The nanobody covered a largely helical surface of a phage tail assembly protein from Gammaproteobacteria, where aromatic and methionine side chains lay among glutamines, glutamates and arginines.

Target sequence: MMTTEITLDHPIEHNGEMINTLHMRRPKVKDMMRVQQLNAAKTAEQREAKMFINLCEITPEFLEEMDMADYFKLQQAYSGFLPSRSQLQEN

Starting nanobody: EVQLVESGGGLVQAGGSLRLSCAASGFTFSTSTFYWYRQAPGKEREWVAAINSSGITGYADSVKGRFTISRDNSKNTVYLQMNSLKPEDTAVYYCNVLIRDEFLGYENYWGQGTQVTVSS

Predicted structure:
């Protein structure tokens, strides 16, 4: 399973259920192409949000209700699917 | 080349304060999102705080209200003000930057870390 689990520090009530965990699947080339095609006039932030909506299989309304602390977790989860170029990483 | 250099760590008594700095170079600072992480011995690295290019911040619950992340674009430096320190805050603190390009390519860079030790 090519997914990353994100535990929300600030759960969201959605359709009568408290959601405290999201699952982000690994992006494929088609995901990138689809976001770029649909969002040609949008900002990088807007394209990012659409990507997360697709990869986590959530709605725009759900994403809009997320605490920013949890949104920063989505950004790091997504970056984890991509190569890192850190200066030095230990541990 | 991208460089992140942390400083300001040290030994402090519980209840004390420290200010960490992360000096950045080799990329456009003003459009980047910065993170602080920490890792205690025998534990996984954990997220502490983040600040995006618009100055919007987020904090882990364990530090909320005690730690403040900030940025100074004129000095290409990110700060972590740590107040009311507890022994459980003892860790190596890492600065991390997420650089996003227009094609949703992300580059993730880490500094070498700075040790923070809080004595009881």
């Amino acid at each position: 399973m090519m997914t990353t689990e994100i535990t929300l520090d600030h759960p969201i009530e959605h359709n009568g259920e408290m959601i405290n965990t999201l699952h982000m699947r690994r992006p494929k080339v088609k995901d990138m192409m689809r976001v770029q095609q649909l969002n040609a006039a949008k900002t990088a932030e807007q394209r990012e949000a659409k990507m997360f909506i697709n990869l986590c299989e959530i709605t725009p309304e759900f994403l809009e209700e997320m605490d920013m602390a949890d949104y920063f977790k989505l950004q790091q989860a997504y970056s984890g699917f991509l190569p890192s170029r850190s200066q030095l990483q230990e541990n | 080349e991208v460089q992140l250099v942390e400083s300001g760590g040290g030994l402090v008594q519980a209840g004390g304060s420290l200010r960490l700095s992360c000096a950045a170079s080799g990329f456009t600072f003003s459009t980047s999102t910065f993170y602080w992480y920490r890792q205690a011995p025998g534990k996984e690295r954990e997220w502490v705080a983040a600040i995006n290019s618009s100055g919007i911040t987020g904090y882990a619950d364990s530090v909320k209200g005690r730690f403040t992340i900030s940025r100074d674009n004129s000095k290409n430096t990110v700060y972590l003000q740590m107040n009311s320190l507890k022994p459980e805050d003892t860790a190596v603190y890492y600065c991390n930057v997420l650089i996003r390009d227009e094609f949703l390519g992300y580059e993730n860079y880490w500094g070498q870390g700075t040790q923070v030790t809080v004595s009881s």

All structures and binding changes here were computed by a model, not observed in experiments. Numbering runs sequentially along each chain rather than by an antibody scheme. Every mutant was made from, and compared with, the best nanobody so far, called the template.

The first mutation, Y109E, replaced a CDR3 tyrosine that grazed target R85, S86 and Q87. The mutant was predicted to bind better and became the template. The glutamate only brushed R85, so the gain may have reflected general attraction between opposite charges.

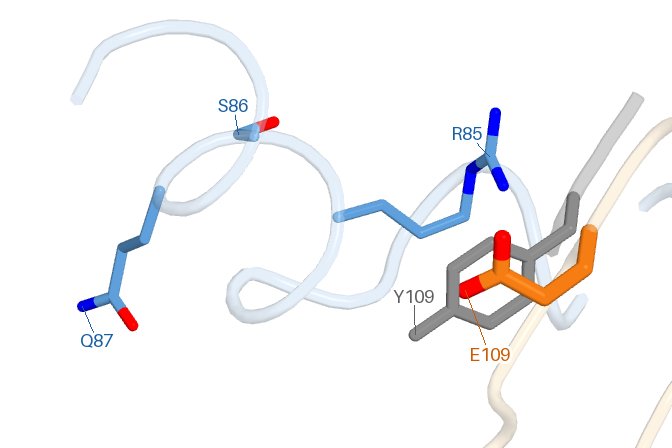
Y109E beside target R85, S86 and Q87, with the old side chain gray, the new one orange and target residues blue. In every panel, a dashed line is a polar contact in that particular model; the text goes by what most predictions agree on, which may be fewer bonds.

L98Y, Y106W and N108T came together in CDR3. L98 had rested on target Q75 and Q76, Y106 had hydrogen-bonded to target E48 while lying against Y78, S79 and L82, and N108 had hydrogen-bonded to target Q76 and S79. This mutant ranked far worse. It could not be placed reliably, perhaps because the larger rings crowded the interface.

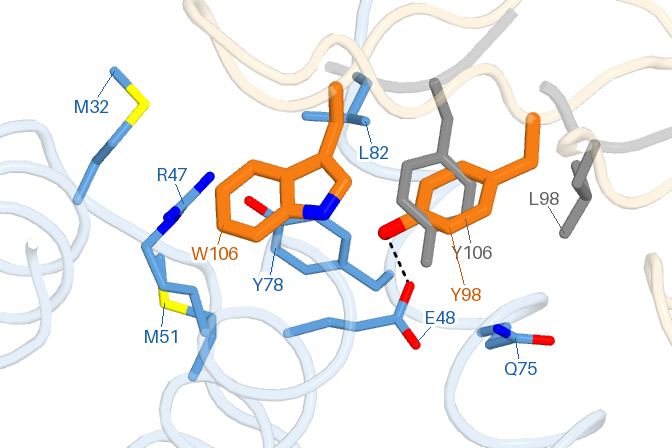
Y106W and L98Y near target E48, Q75, Y78 and L82.

Another mutant combined I51L and N52K in CDR2 with Y106F. I51 had skimmed target F72, N52 had leaned on it, and Y106 had bonded to target E48. The set was computed to be highly unfavorable. No dependable binding geometry emerged to show which change mattered.

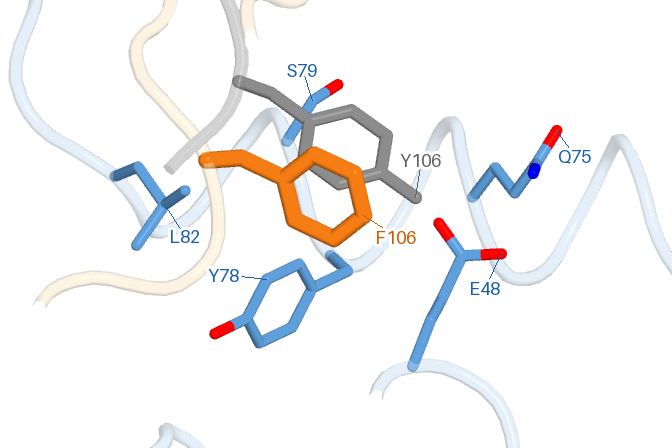
Y106F among target E48, Q75, Y78, S79 and L82.

G58A added a methyl group where CDR2 scarcely reached target A69 and F72. It was predicted to be helpful and was carried forward. The alanine nestled against both residues, probably filling a small nonpolar gap.

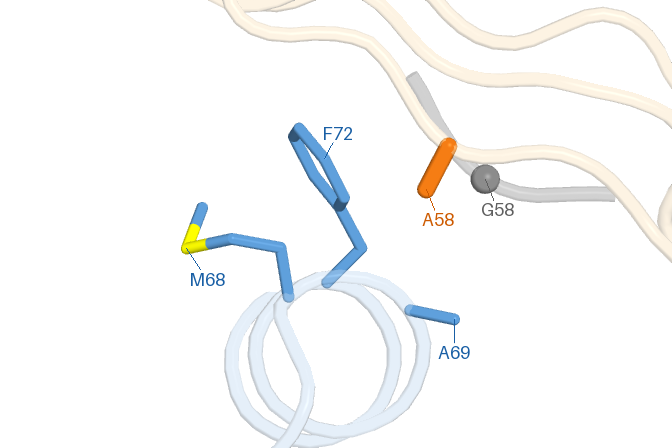
G58A beside target M68, A69 and F72.

Y35F, T57Y and A58H all surrounded target F72. Y35, in CDR1, had hydrogen-bonded to its backbone and to target Q75, while pressing against F72 and Q76. T57 had grazed F72, and A58 had sat against it and A69. Predicted binding was far worse. The model found no convincing complex; either the missing hydroxyl or the added bulk could have contributed.

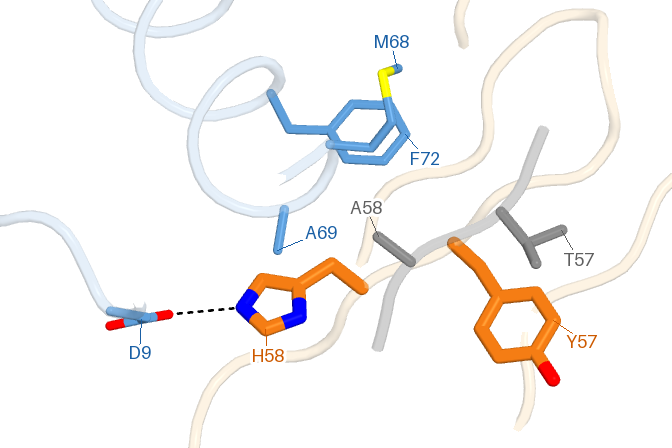
A58H and T57Y near target D9, M68, A69 and F72.

Y35I changed only that tyrosine, the partner of target F72, Q75 and Q76. It ranked far worse, with no trustworthy placement. A short, branched isoleucine presumably could replace neither the ring's reach nor its hydrogen bonds.

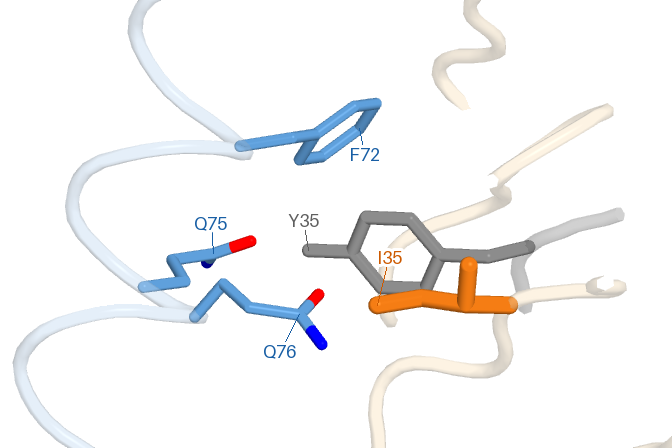
Y35I with target F72, Q75 and Q76.

T33I in CDR1 accompanied E102L and G105E in CDR3. T33 had contacted target F72, the backbone of E102 had hydrogen-bonded to target R47, and G105 had brushed target L82. The mutant ranked better, and all three mutations entered the template. I33 stayed on F72, L102 kept the backbone bond and added contact with target T43 and A44, and E105 only skimmed target M32 and L82. Binder F103 also settled against target Q36. The leucine's extra packing was a plausible cause, although no mutant isolated it.

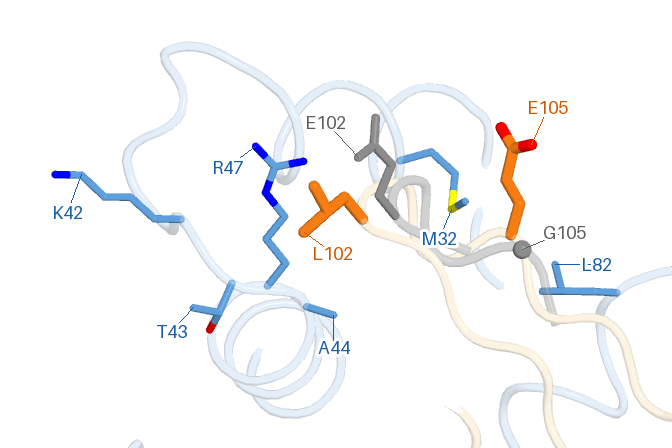
E102L and G105E near target M32, T43, A44, R47 and L82.

L104K replaced a CDR3 leucine that sat among target R47, E48, M51 and Y78, with a backbone hydrogen bond to Y78. It was predicted to be very harmful. The lysine made no lasting contact and binder L102 lost its hold, although E109 gained a bond to the backbone of target S86. The niche probably suited a nonpolar group better than a charge.

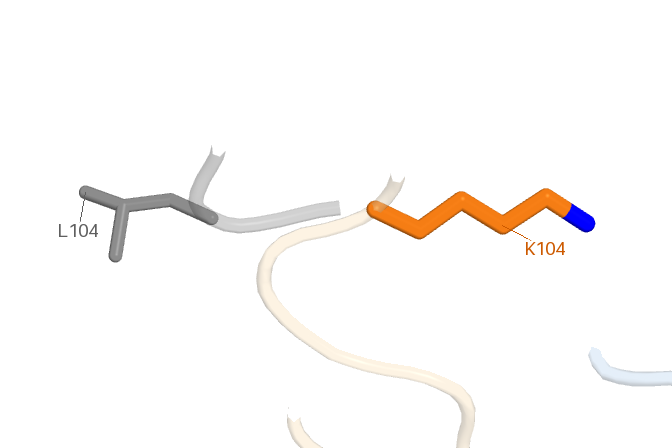
L104K, with the template superimposed on the mutant's pose.

R100P exchanged a CDR3 arginine that lay along target A44 and E45 and formed salt bridges with E45 and E48. The mutant was predicted to bind far worse. Proline found no steady partner, and binder L102 let go too, though E105 met target L82. Lost charge pairing and a constrained backbone may both have unsettled the loop.

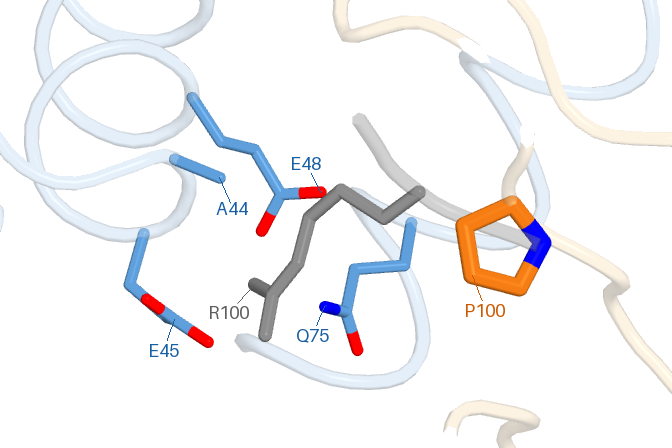
R100P with target A44, E45, E48 and Q75.

T57V, R100K and Y106L altered, respectively, a light touch on target F72, the bridges to E45 and E48, and a ring contacting E48, Y78 and S79. Together they ranked far worse. V57 remained peripheral, K100 bridged only E48, and L106 touched Q75, Y78 and S79 without bonding to E48. Binder L102 lost its contacts. A looser grip on the target's two glutamates was a likely contributor.

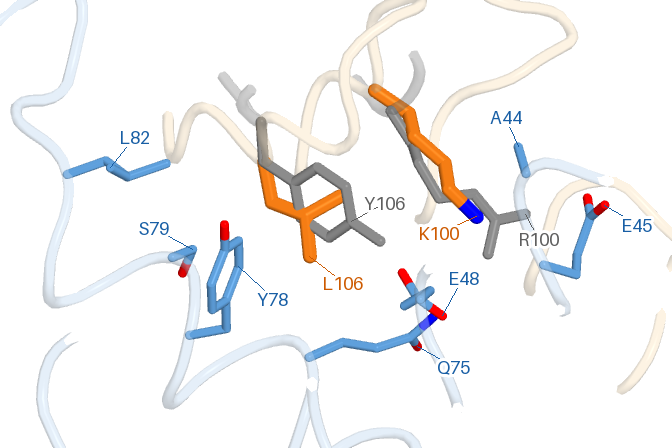
Y106L and R100K near target E45, E48, Q75, Y78 and S79.

Next came Y35H, L98I and L104F. Y35 had engaged target F72 and Q76, L98 had covered target Q75, Q76 and S79, and L104 had filled the niche beside target M51. The combination was computed to be strongly unfavorable. Its placement was too uncertain for contacts to explain why.

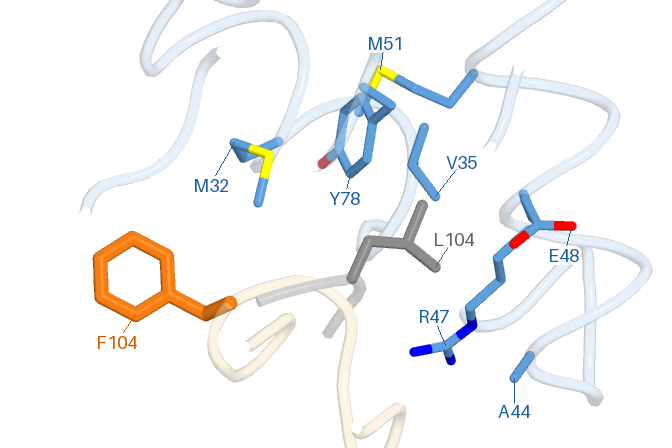
L104F, overlaid on the template's pose, near target R47, E48, M51 and Y78.

F103Y added a hydroxyl to a CDR3 residue that met target Q36 through packing and a backbone hydrogen bond. It was predicted to be harmless but no improvement, so the template kept F103. Tyrosine retained the packing without the bond, suggesting some tolerance here.

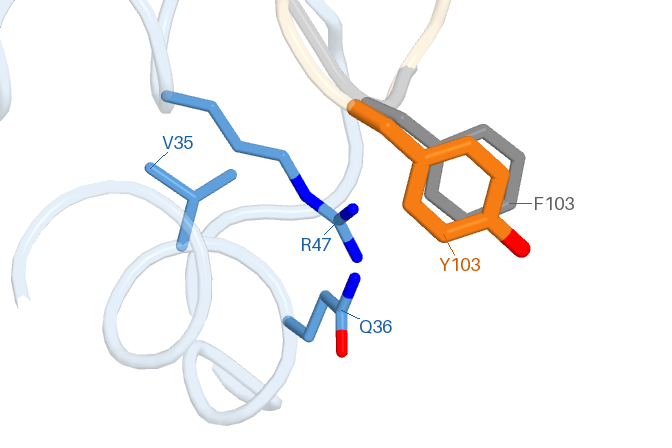
F103Y beside target V35, Q36 and R47.

Y106I replaced just the tyrosine that hydrogen-bonded to target E48 and lay across E48, Y78 and S79. The mutant ranked far worse. Isoleucine kept Y78 and S79 but missed E48, while binder R100 and L102 both slipped from target A44. The long ring apparently helped the loop span two helices.

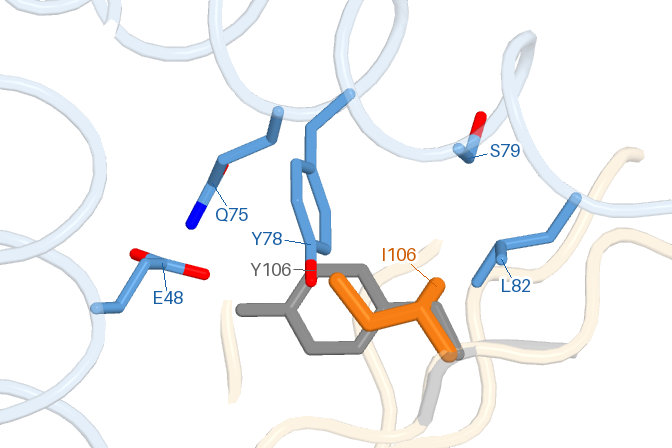
Y106I among target E48, Q75, Y78, S79 and L82.

L104G removed the side chain lodged among target R47, E48, M51 and Y78. Much worse binding was predicted. Glycine merely grazed Y78, and binder L102 left target T43 and A44. An empty niche and a floppier loop were likely costs.

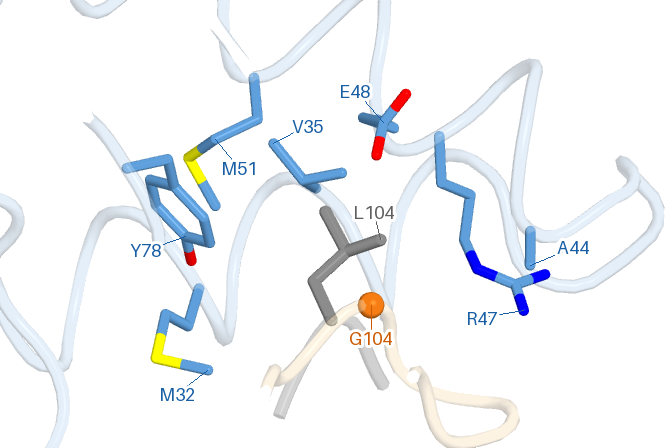
L104G near target R47, E48, M51 and Y78.

L104V offered the same four target residues a shorter nonpolar side chain. It was computed to be very unfavorable. Valine touched target M32, R47, E48 and Y78 but not M51, and binder L102 again lost its packing. Nonpolar character seemed insufficient without leucine's length and shape.

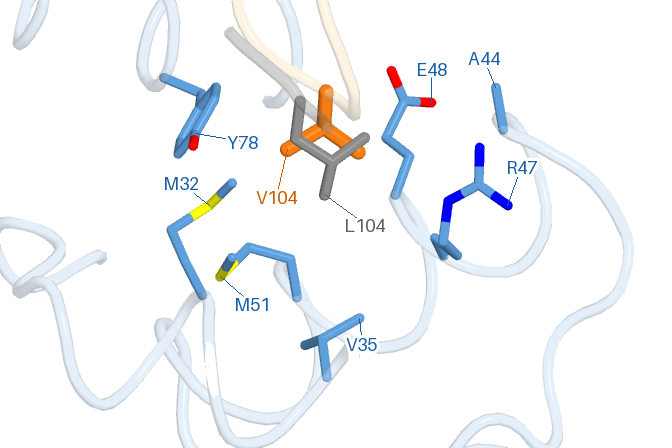
L104V near target M32, R47, E48, M51 and Y78.

T57F was joined by N96T and N108Q in CDR3. T57 had brushed target F72, both asparagines had hydrogen-bonded to target Q76, and N108 had also bonded to S79. This mutant ranked far below the template. F57 still hardly touched the target, Q108 kept both bonds, and T96 had no stable contact. Binder Y37 gained a bond to Q76 while L98 lost touch with it. Rearrangement around that glutamine may have been costly, but the mutations were not tried separately.

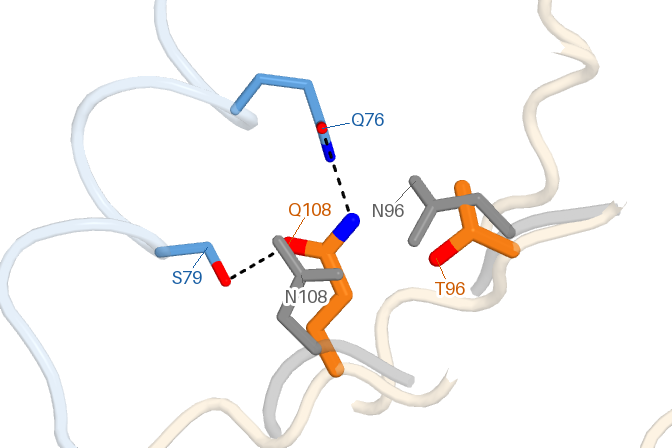
N108Q and N96T with target Q76 and S79.

N52K, now alone, replaced the asparagine resting on target F72. It was predicted to be very harmful. Yet lysine bridged to target E45 and contacted M68 and F72, while binder L98 lost target S79 and binder R100 lost target A44. The contacts did not clearly explain the outcome, though the longer side chain may have disturbed the fit of CDR3.

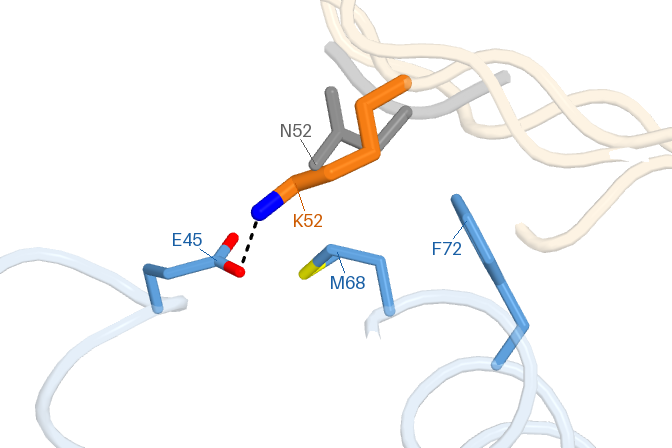
N52K with target E45, M68 and F72.

I33V, R100K and Y106F made conservative changes to the contact with target F72, the bridges to E45 and E48, and the ring bonded to E48. The mutant was predicted to bind worse. V33 stayed on F72, K100 bridged only E48, and F106 lay against E48, Q75, Y78 and S79 without the hydrogen bond. Binder L102 lost its packing. Keeping a ring may have made this less damaging than the mutant containing R100K and Y106L, although other differences clouded the comparison.

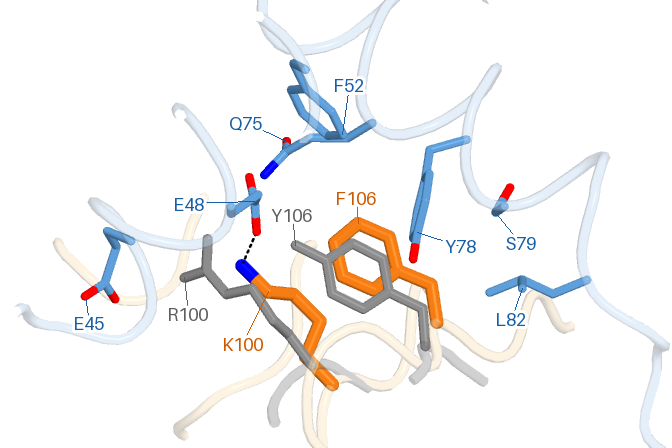
Y106F and R100K near target E45, E48, Q75, Y78 and S79.

The best design carried T33I, G58A, E102L, G105E and Y109E. It ranked far better than the start, and its interface was predicted with moderate confidence.

Final nanobody: EVQLVESGGGLVQAGGSLRLSCAASGFTFSTSIFYWYRQAPGKEREWVAAINSSGITAYADSVKGRFTISRDNSKNTVYLQMNSLKPEDTAVYYCNVLIRDLFLEYENEWGQGTQVTVSS

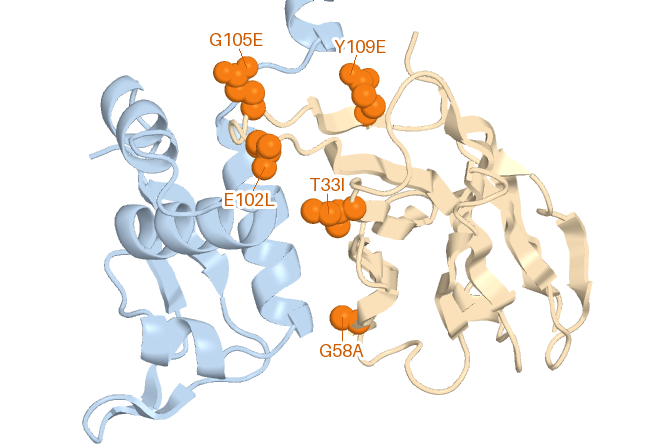
The final complex, with the target pale blue, the binder pale orange and side chains changed from the start as orange spheres.

The predictions favored a binder that surrounded target F72 with Y35 and compact side chains such as A50, N52 and A58. In CDR3, they favored leucine at 104 for the niche beside target M51 and Y78, arginine at 100 to pair with both target E45 and E48, and tyrosine at 106 to combine packing with a bond to E48. Binder N96 and N108 supplied hydrogen bonds to target Q76, and L102 covered target T43 and A44, though these positions were only changed in combinations. Glutamate at 109 suited the edge near target R85 and bonded to S86 in the final model.

The mutations to avoid, by these predictions, were those that shortened or charged binder L104, swapped Y35 or Y106 for isoleucine, or put proline at 100 or lysine at 52. Extra contacts were not enough when the existing fit of CDR3 suffered.